Interviewer: The surface this nanobody covers on its target, BgtE-5665 from Blumeria, is a patch of tyrosine-rich strands and neighboring loops, with a tryptophan and several charged side chains.

The target sequence: MKTFQIASIVAVLSFLKPIVAKKLFYCGPAEVSVEHVDSVAKYLWTHKIWTYQSDHEGAFPHYYGESDYGELRKFPLLPSGFVWTFGSFNHYVVSNEKGDYIKLYYVGTDGTVECDIPRD

The starting binder: QVKLQQSGGGLVQPGGSLRLSCAASESVSNIVFMGWYRQAPGNQRELVATITSKGREIYADSVKGRFTISRDNAKNTVYLQMNNLEPGDTAVYYCNLVVKVSDADQDMYWGQGTQVTVSS

Modelled complex:
């Protein structure tokens, strides 16, 4: 059914179309969207601290210290665009509540690297 | 290098009390937070209580009003006072310590674990 095939393709394209504004960049080996980083940076302040248990690094979000931008918190980021809730991770976000401090990190075999988030 | 030595724990009847201690093997600067987790057989490790460098105390809902976390800065020691213990508190209890190494890097240390058993 060619008409059915076309309708399925249009539905898929329509589903993908609203996210064309995504800005993508590499952070370590993975491609990450700026929109997803900002979403996670906000998510970790709208949810109860120390709620989601990791395998080896305790619970998240968790306190990451103080800064000139106030309290900082840490939360895992999945490059896939899904919100982390359990399991391993290689990326994480650190942010303040106001949202004017947002950092993305990659944990590689040679240590932790801060990724440059494109802001234009 | 930094090691966490736990003490306390043991067997207690329901309604009883225990106090857990966790001491760093050496003086530690730049503490971000210290805390207590527990793990029962077949379950994921879960947060019990944490205390930040600013003295903010966070408790799991299941232990609020019964457990108290405290810290002796001079001894680099964190304590967990556990009152009105219940069989559901039976677990291996782990302390942890998080220290800031740089803006991009923090180290997490775990104690060896201590068994708490609440049995009638």
């Amino acid at each position: 059914m060619k008409t059915f095939q076309i309708a399925s393709i249009v539905a898929v394209l329509s589903f993908l179309k609203p996210i064309v504004a995504k800005k993508l960049f590499y952070c370590g080996p993975a491609e990450v969207s700026v929109e997803h980083v900002d979403s996670v940076a906000k998510y970790l302040w709208t949810h109860k601290i120390w709620t989601y248990q990791s395998d080896h690094e305790g619970a998240f979000p968790h306190y990451y210290g103080e800064s000139d931008y106030g309290e900082l918190r840490k939360f895992p980021l999945l490059p896939s665009g899904f919100v982390w809730t359990f399991g391993s991770f290689n990326h994480y976000v650190v942010s303040n509540e106001k949202g004017d401090y947002i950092k993305l990190y990659y944990v590689g075999t040679d240590g932790t690297v801060e990724c440059d988030i494109p802001r234009d | 290098q930094v090691k966490l030595q736990q003490s306390g724990g043991g067997l207690v009847q329901p309604g009883g009390s225990l106090r857990l201690s966790c001491a760093a093997s050496e003086s530690v600067s730049n503490i971000v937070f210290m805390g207590w987790y527990r793990q029962a057989p077949g379950n994921q490790r879960e947060l019990v209580a944490t205390i930040t460098s600013k003295g903010r105390e966070i408790y799991a809902d299941s232990v609020k009003g019964r457990f108290t976390i405290s810290r002796d800065n001079a001894k680099n020691t964190v304590y967990l006072q556990m009152n009105n213990l219940e069989p559901g508190d039976t677990a291996v209890y782990y302390c942890n310590l998080v220290v800031k190494v740089s803006d991009a890097d923090q180290d997490m240390y775990w104690g060896q674990g201590t068994q708490v058993t609440v049995s009638s």

How should I read the comparisons?

Designer: Every structure and change in binding is computed, not measured. Each candidate is built on the running best, and its substitutions carry forward only if it improves on that design. Numbering is sequential along each chain, with no antibody scheme.

Interviewer: Take F33L, S53N and D105K. Binder Phe33 rests against target Trp50, His62 and Tyr63, Ser53 hydrogen-bonds to that tyrosine, and Asp105 grazes target Tyr64 and Thr112. Do these substitutions damage binding?

Designer: They do; predicted binding suffers badly. Of the three rings, leucine keeps only Tyr63, and asparagine loses the hydrogen bond. Either loss could matter.

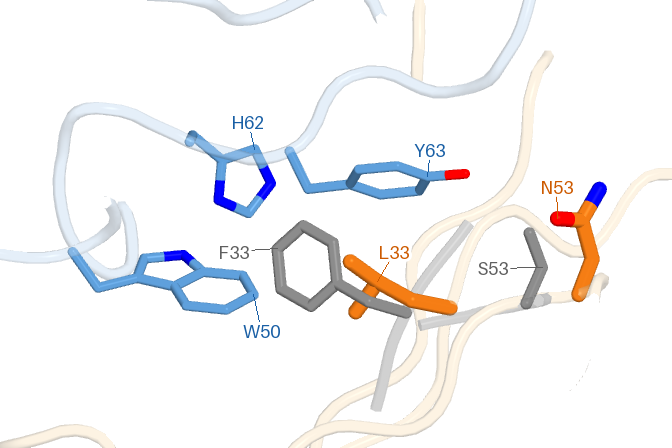
F33L and S53N near target Trp50, His62 and Tyr63, with old side chains gray, new ones orange and target residues blue. The close-ups each come from a single predicted structure, whose polar contacts are dashed; some don't hold up in repeat predictions, and the text doesn't count them.

Interviewer: Binder Thr52 touches target Tyr63, and Met108 touches target Glu57. Is F33E with T52I and M108F predicted to improve on the running best?

Designer: No, a long step backward. Glu33 hydrogen-bonds to target His62 but gives up the aromatic packing. The other two positions keep their partners, so suspicion falls on losing Phe33.

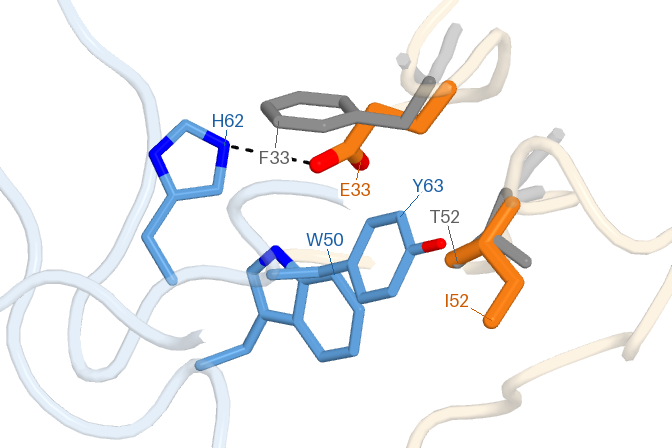
F33E and T52I beside target Trp50, His62 and Tyr63.

Interviewer: Is binding preserved, improved or reduced following T52R alone, at that contact with target Tyr63?

Designer: Reduced, in the prediction. Arginine forms salt bridges with target Glu66 and Glu71, but approaches target Arg73, and binder Ser53 loses its hydrogen bond. Those costs may outweigh the bridges.

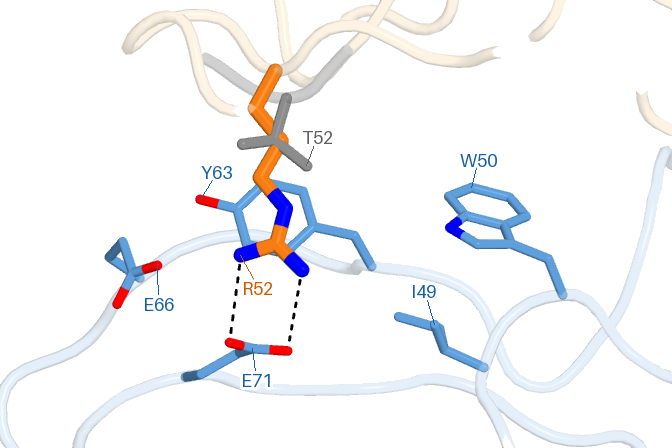
T52R among target Ile49, Trp50, Tyr63, Glu66 and Glu71.

Interviewer: Does T52N, replacing the same threonine, gain or lose affinity?

Designer: It loses much of its predicted affinity. Asparagine hydrogen-bonds to target Tyr63 in place of binder Ser53, and binder Val32 leaves target Tyr64. The amide seems merely to trade bonds while costing packing.

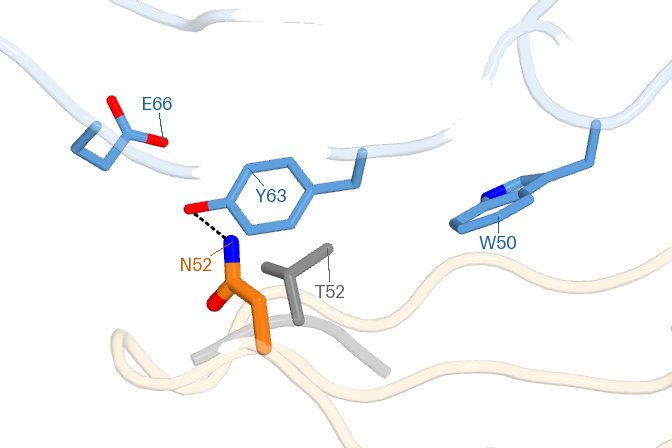
T52N with target Trp50, Tyr63 and Glu66.

Interviewer: Binder Ala104 meets target Tyr105, and its backbone hydrogen-bonds to target Tyr92. Assess whether A104P, with F33D and M108D, damages binding.

Designer: It does; predicted binding suffers severely. No reliable bound arrangement emerges, so contacts cannot tell us why.

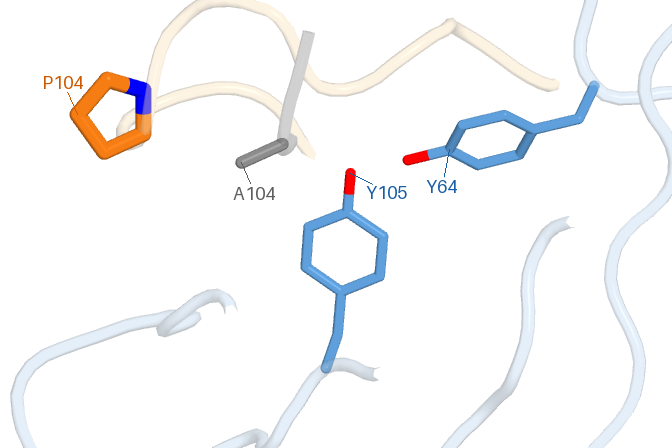
A104P overlaid on the earlier design's pose, near target Tyr64 and Tyr105.

Interviewer: Binder Ile58 lies against target Ile49 and Trp50. Would T52R, I58Y and A104V together be a predicted improvement?

Designer: Yes, an improvement, and all three carry forward. Tyr58 keeps both partners and also reaches target Lys48, Arg52 bridges the two glutamates again, and Val104 holds target Tyr105 without the backbone bond. Since T52R alone hurts, the benefit probably comes from the other substitutions or the combination.

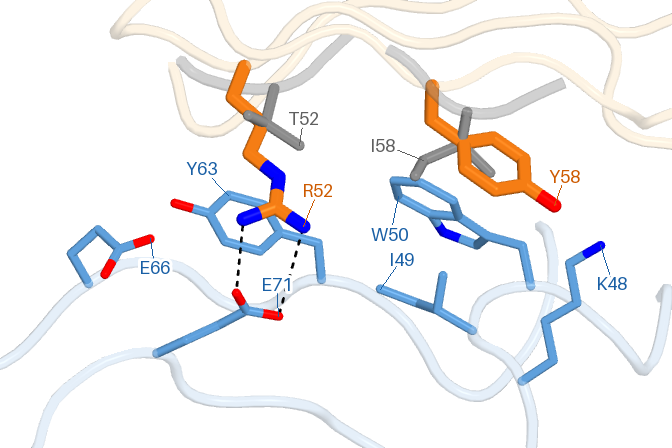
T52R and I58Y with target Lys48, Ile49, Trp50, Tyr63, Glu66 and Glu71.

Interviewer: Now binder Val32 touches target Tyr63, Asp103 brushes target Tyr105, and Asp105 hydrogen-bonds to target Thr112. Is binding preserved, improved or reduced following V32I, D103E and D105Y?

Designer: Predicted binding is reduced. Ile32 moves to target Tyr64, the new tyrosine swaps the hydrogen bond for packing, and binder Tyr58 loses target Lys48 and Ile49. The added bulk may unsettle the fit.

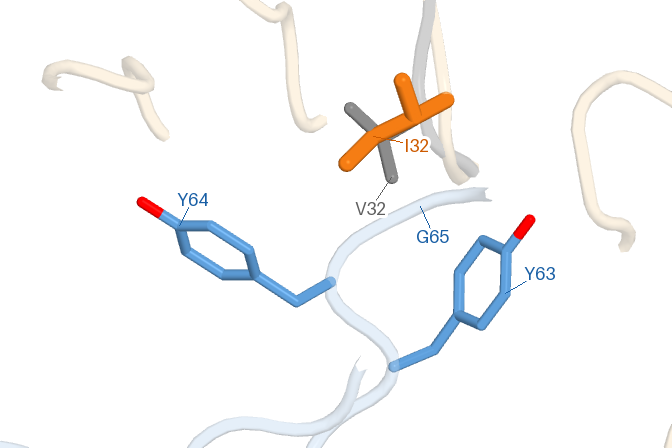
V32I beside target Tyr63, Tyr64 and Gly65.

Interviewer: Binder Gln106, in CDR3, leans on target Tyr64 and hydrogen-bonds to its backbone. Does Q106E gain or lose affinity?

Designer: Neither; computed affinity is about conserved, and glutamine stays. Glutamate bonds to target His62 instead, while binder Lys100 and Val104 pick up bonds to target Tyr64, plausibly compensating.

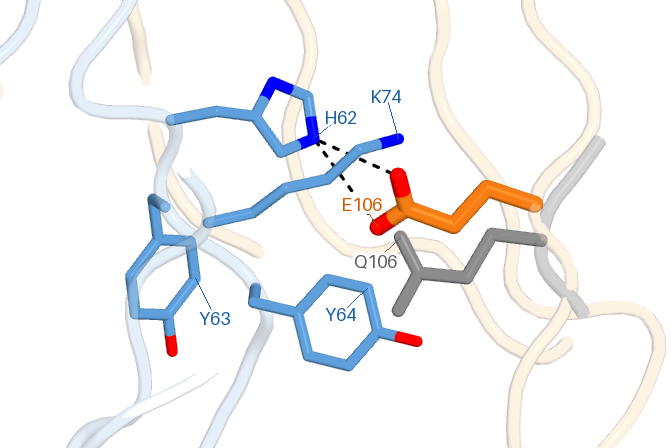
Q106E with target His62, Tyr63, Tyr64 and Lys74.

Interviewer: Binder Arg52 has its two salt bridges, Asp105 its hydrogen bond, and Met108 lies against target Glu57 and Gly58. Do R52H, D105S and M108L damage binding?

Designer: They do; modelled binding suffers greatly. The binder cannot be placed with confidence, leaving the cause unresolved.

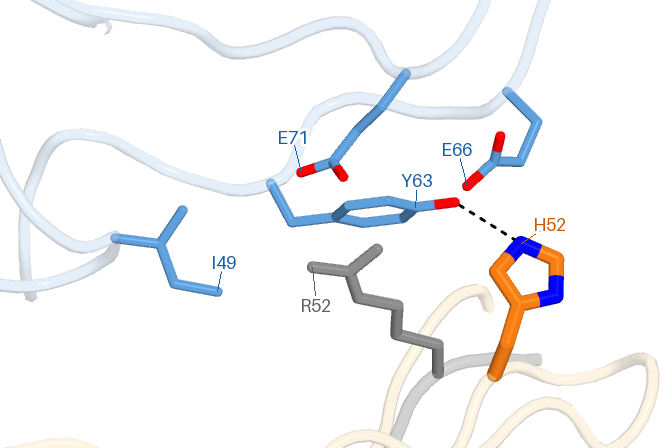
R52H near target Ile49, Tyr63, Glu66 and Glu71.

Interviewer: Is R52K, which keeps the positive charge beside those glutamates, predicted to beat the running best?

Designer: No, a step backward. Lysine bridges only to target Glu71, and binder Arg56 loses its own bridge there. Arginine's broader charged group probably spans the two acids better.

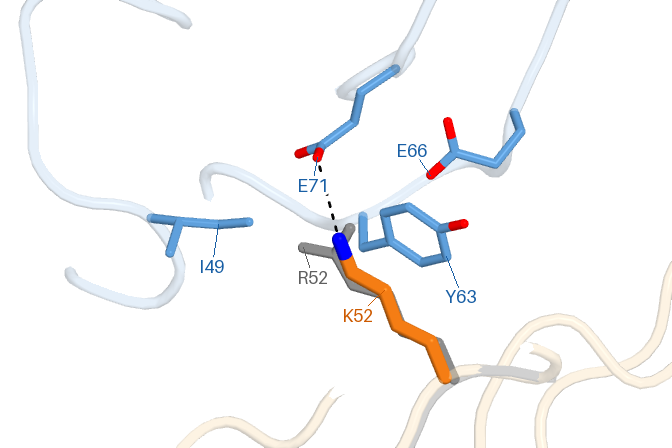
R52K near target Ile49, Tyr63, Glu66 and Glu71.

Interviewer: Binder Val98, in CDR3, scarcely reaches target His62. Is binding preserved, improved or reduced following V98N?

Designer: Improved, by prediction, so Asn98 joins the running best. It makes just as little contact, and binder Tyr58 slips off target Lys48. The contacts don't explain this gain.

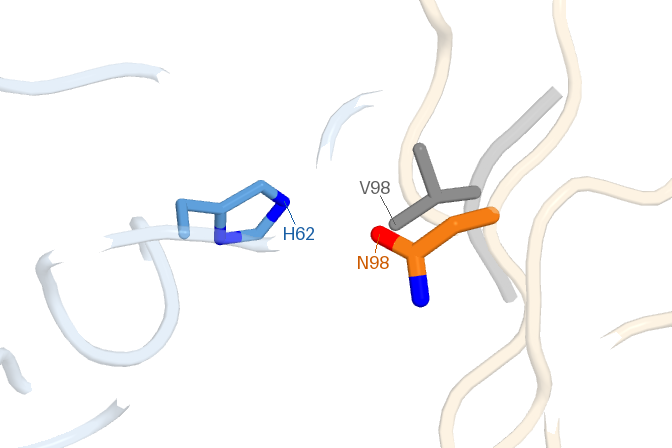
V98N beside target His62.

Interviewer: Binder Arg52 still meets target Tyr63 and both glutamates, Val104 meets target Tyr105, and Met108 meets target Glu57 and Gly58. Does a candidate with R52I, V104P and M108D gain or lose affinity?

Designer: It gains predicted affinity, and all three are kept. Ile52 retains Tyr63 without the salt bridges. Pro104 fits against target Tyr105 and Thr112, with a backbone hydrogen bond to target Tyr64, and its ring may steady CDR3. Asp108 sits near target Glu57 despite their like charges, so it may simply be tolerated. No single substitution can take the credit.

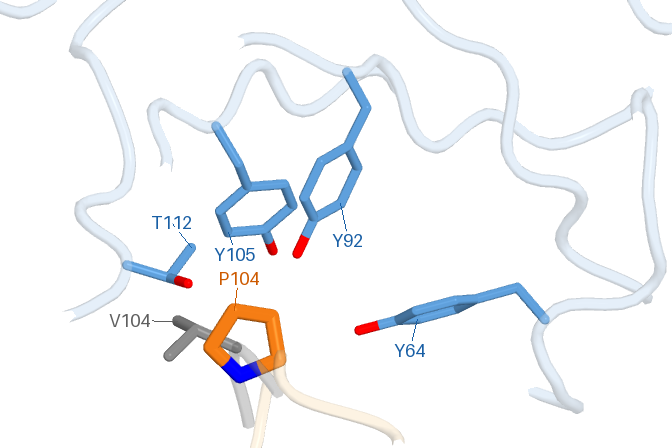
V104P among target Tyr64, Tyr92, Tyr105 and Thr112.

Interviewer: Binder Phe33 now touches target Trp50 and His62, Tyr59 has no lasting partner, and Asp108 faces that like charge. Assess whether F33Y, Y59I and D108Y damage binding.

Designer: They do; predicted binding suffers. Tyr33 adds target Tyr63, and Tyr108 hydrogen-bonds to target Glu57, His62 and Lys74. However, binder Thr50 loses its hydrogen bond to target Trp50, and Lys54 its salt bridge to target Glu71, which may outweigh those additions.

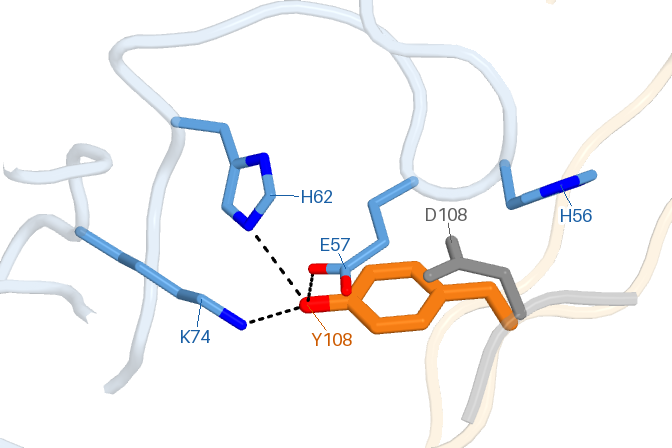
D108Y with target His56, Glu57, His62 and Lys74.

Interviewer: Is Y59F alone, at that position without a steady contact, a predicted improvement?

Designer: No, roughly equal, so tyrosine stays. Phenylalanine doesn't engage the target either. Binder Thr50 again loses its hydrogen bond, suggesting that this bond alone matters little.

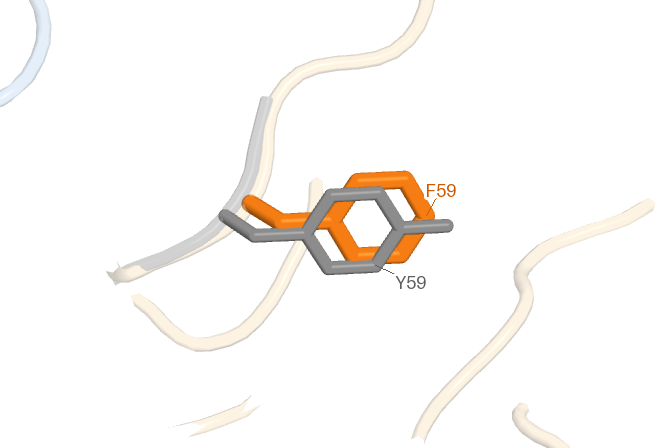
Y59F, with no target residue close enough to draw.

Interviewer: Binder Thr50, in CDR2, also nestles against target Trp50. Is binding preserved, improved or reduced following T50F?

Designer: Sharply reduced, in the prediction. The ring touches target Ile49, Trp50 and Tyr63, but binder Tyr37 loses target Ala59, and Val32 loses target Tyr64. A large residue here probably props the surfaces apart.

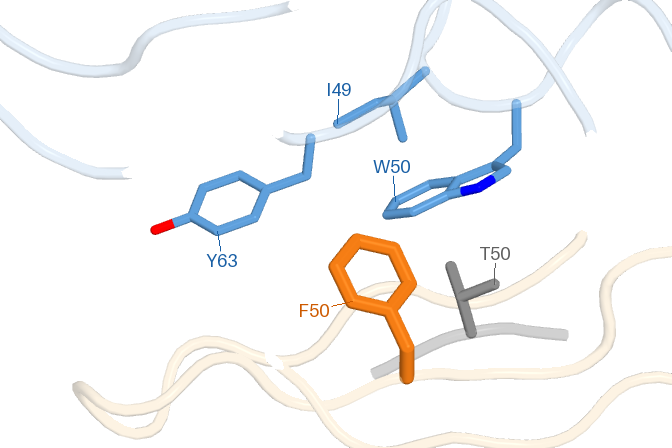
T50F against target Ile49, Trp50 and Tyr63.

Interviewer: Binder Phe33 and Tyr58 both contact target Trp50, and Ile52 contacts target Tyr63. Is affinity gained or lost with F33S, I52T and Y58I?

Designer: Much of the predicted affinity is lost, and the binder shifts position. Ser33 and Thr52 touch target Tyr63, while Ile58 only skims target Ile49. Removing both rings from around the tryptophan is a likely cause.

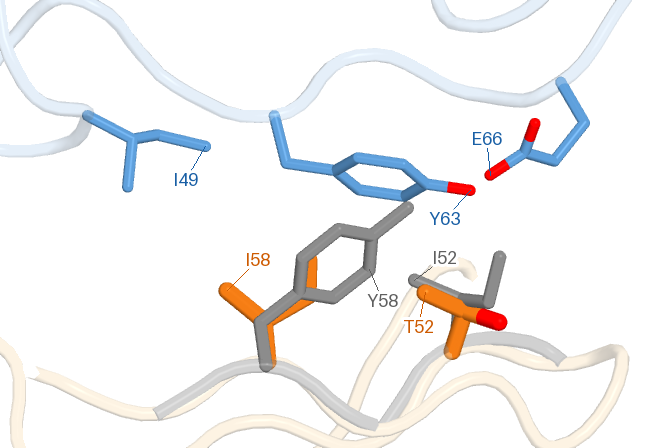
Y58I and I52T near target Ile49, Tyr63 and Glu66, with the old binder overlaid on the new pose.

Interviewer: Which design is best overall?

Designer: The one carrying T52I, I58Y, V98N, A104P and M108D. It is predicted to bind far better than the start, with a confidently modelled interface.

Its sequence: QVKLQQSGGGLVQPGGSLRLSCAASESVSNIVFMGWYRQAPGNQRELVATIISKGREYYADSVKGRFTISRDNAKNTVYLQMNNLEPGDTAVYYCNLNVKVSDPDQDDYWGQGTQVTVSS

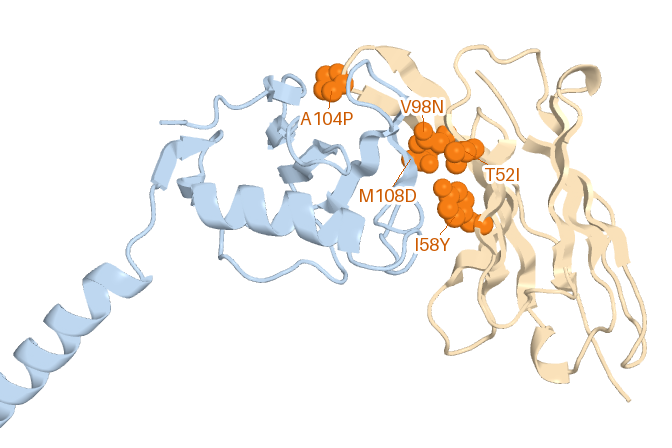
The whole final complex, with the target pale blue, the binder pale orange and side chains that differ from the start as orange spheres.

Interviewer: What does this target want from a binder?

Designer: The predictions favor aromatic Phe33 and Tyr58 around target Trp50, a small Thr50 beside it, and nonpolar Ile52 on target Tyr63. In CDR3 they favor Asn98, for unclear reasons, and Pro104 against target Tyr105. Support for Phe33, Ile52, Tyr58 and Pro104 comes only from grouped substitutions.

Around that core, the binder's framework Tyr37 and Trp110 hydrogen-bond to the target's loop backbone, Lys54 and Arg56 meet the target's glutamates, and Asp61 pairs with target Lys48, though none of these is varied.

The predictions argue against small or acidic residues at binder position 33, a bulky ring at 50, asparagine at 52, and adding salt bridges or hydrogen bonds at the expense of the surrounding fit.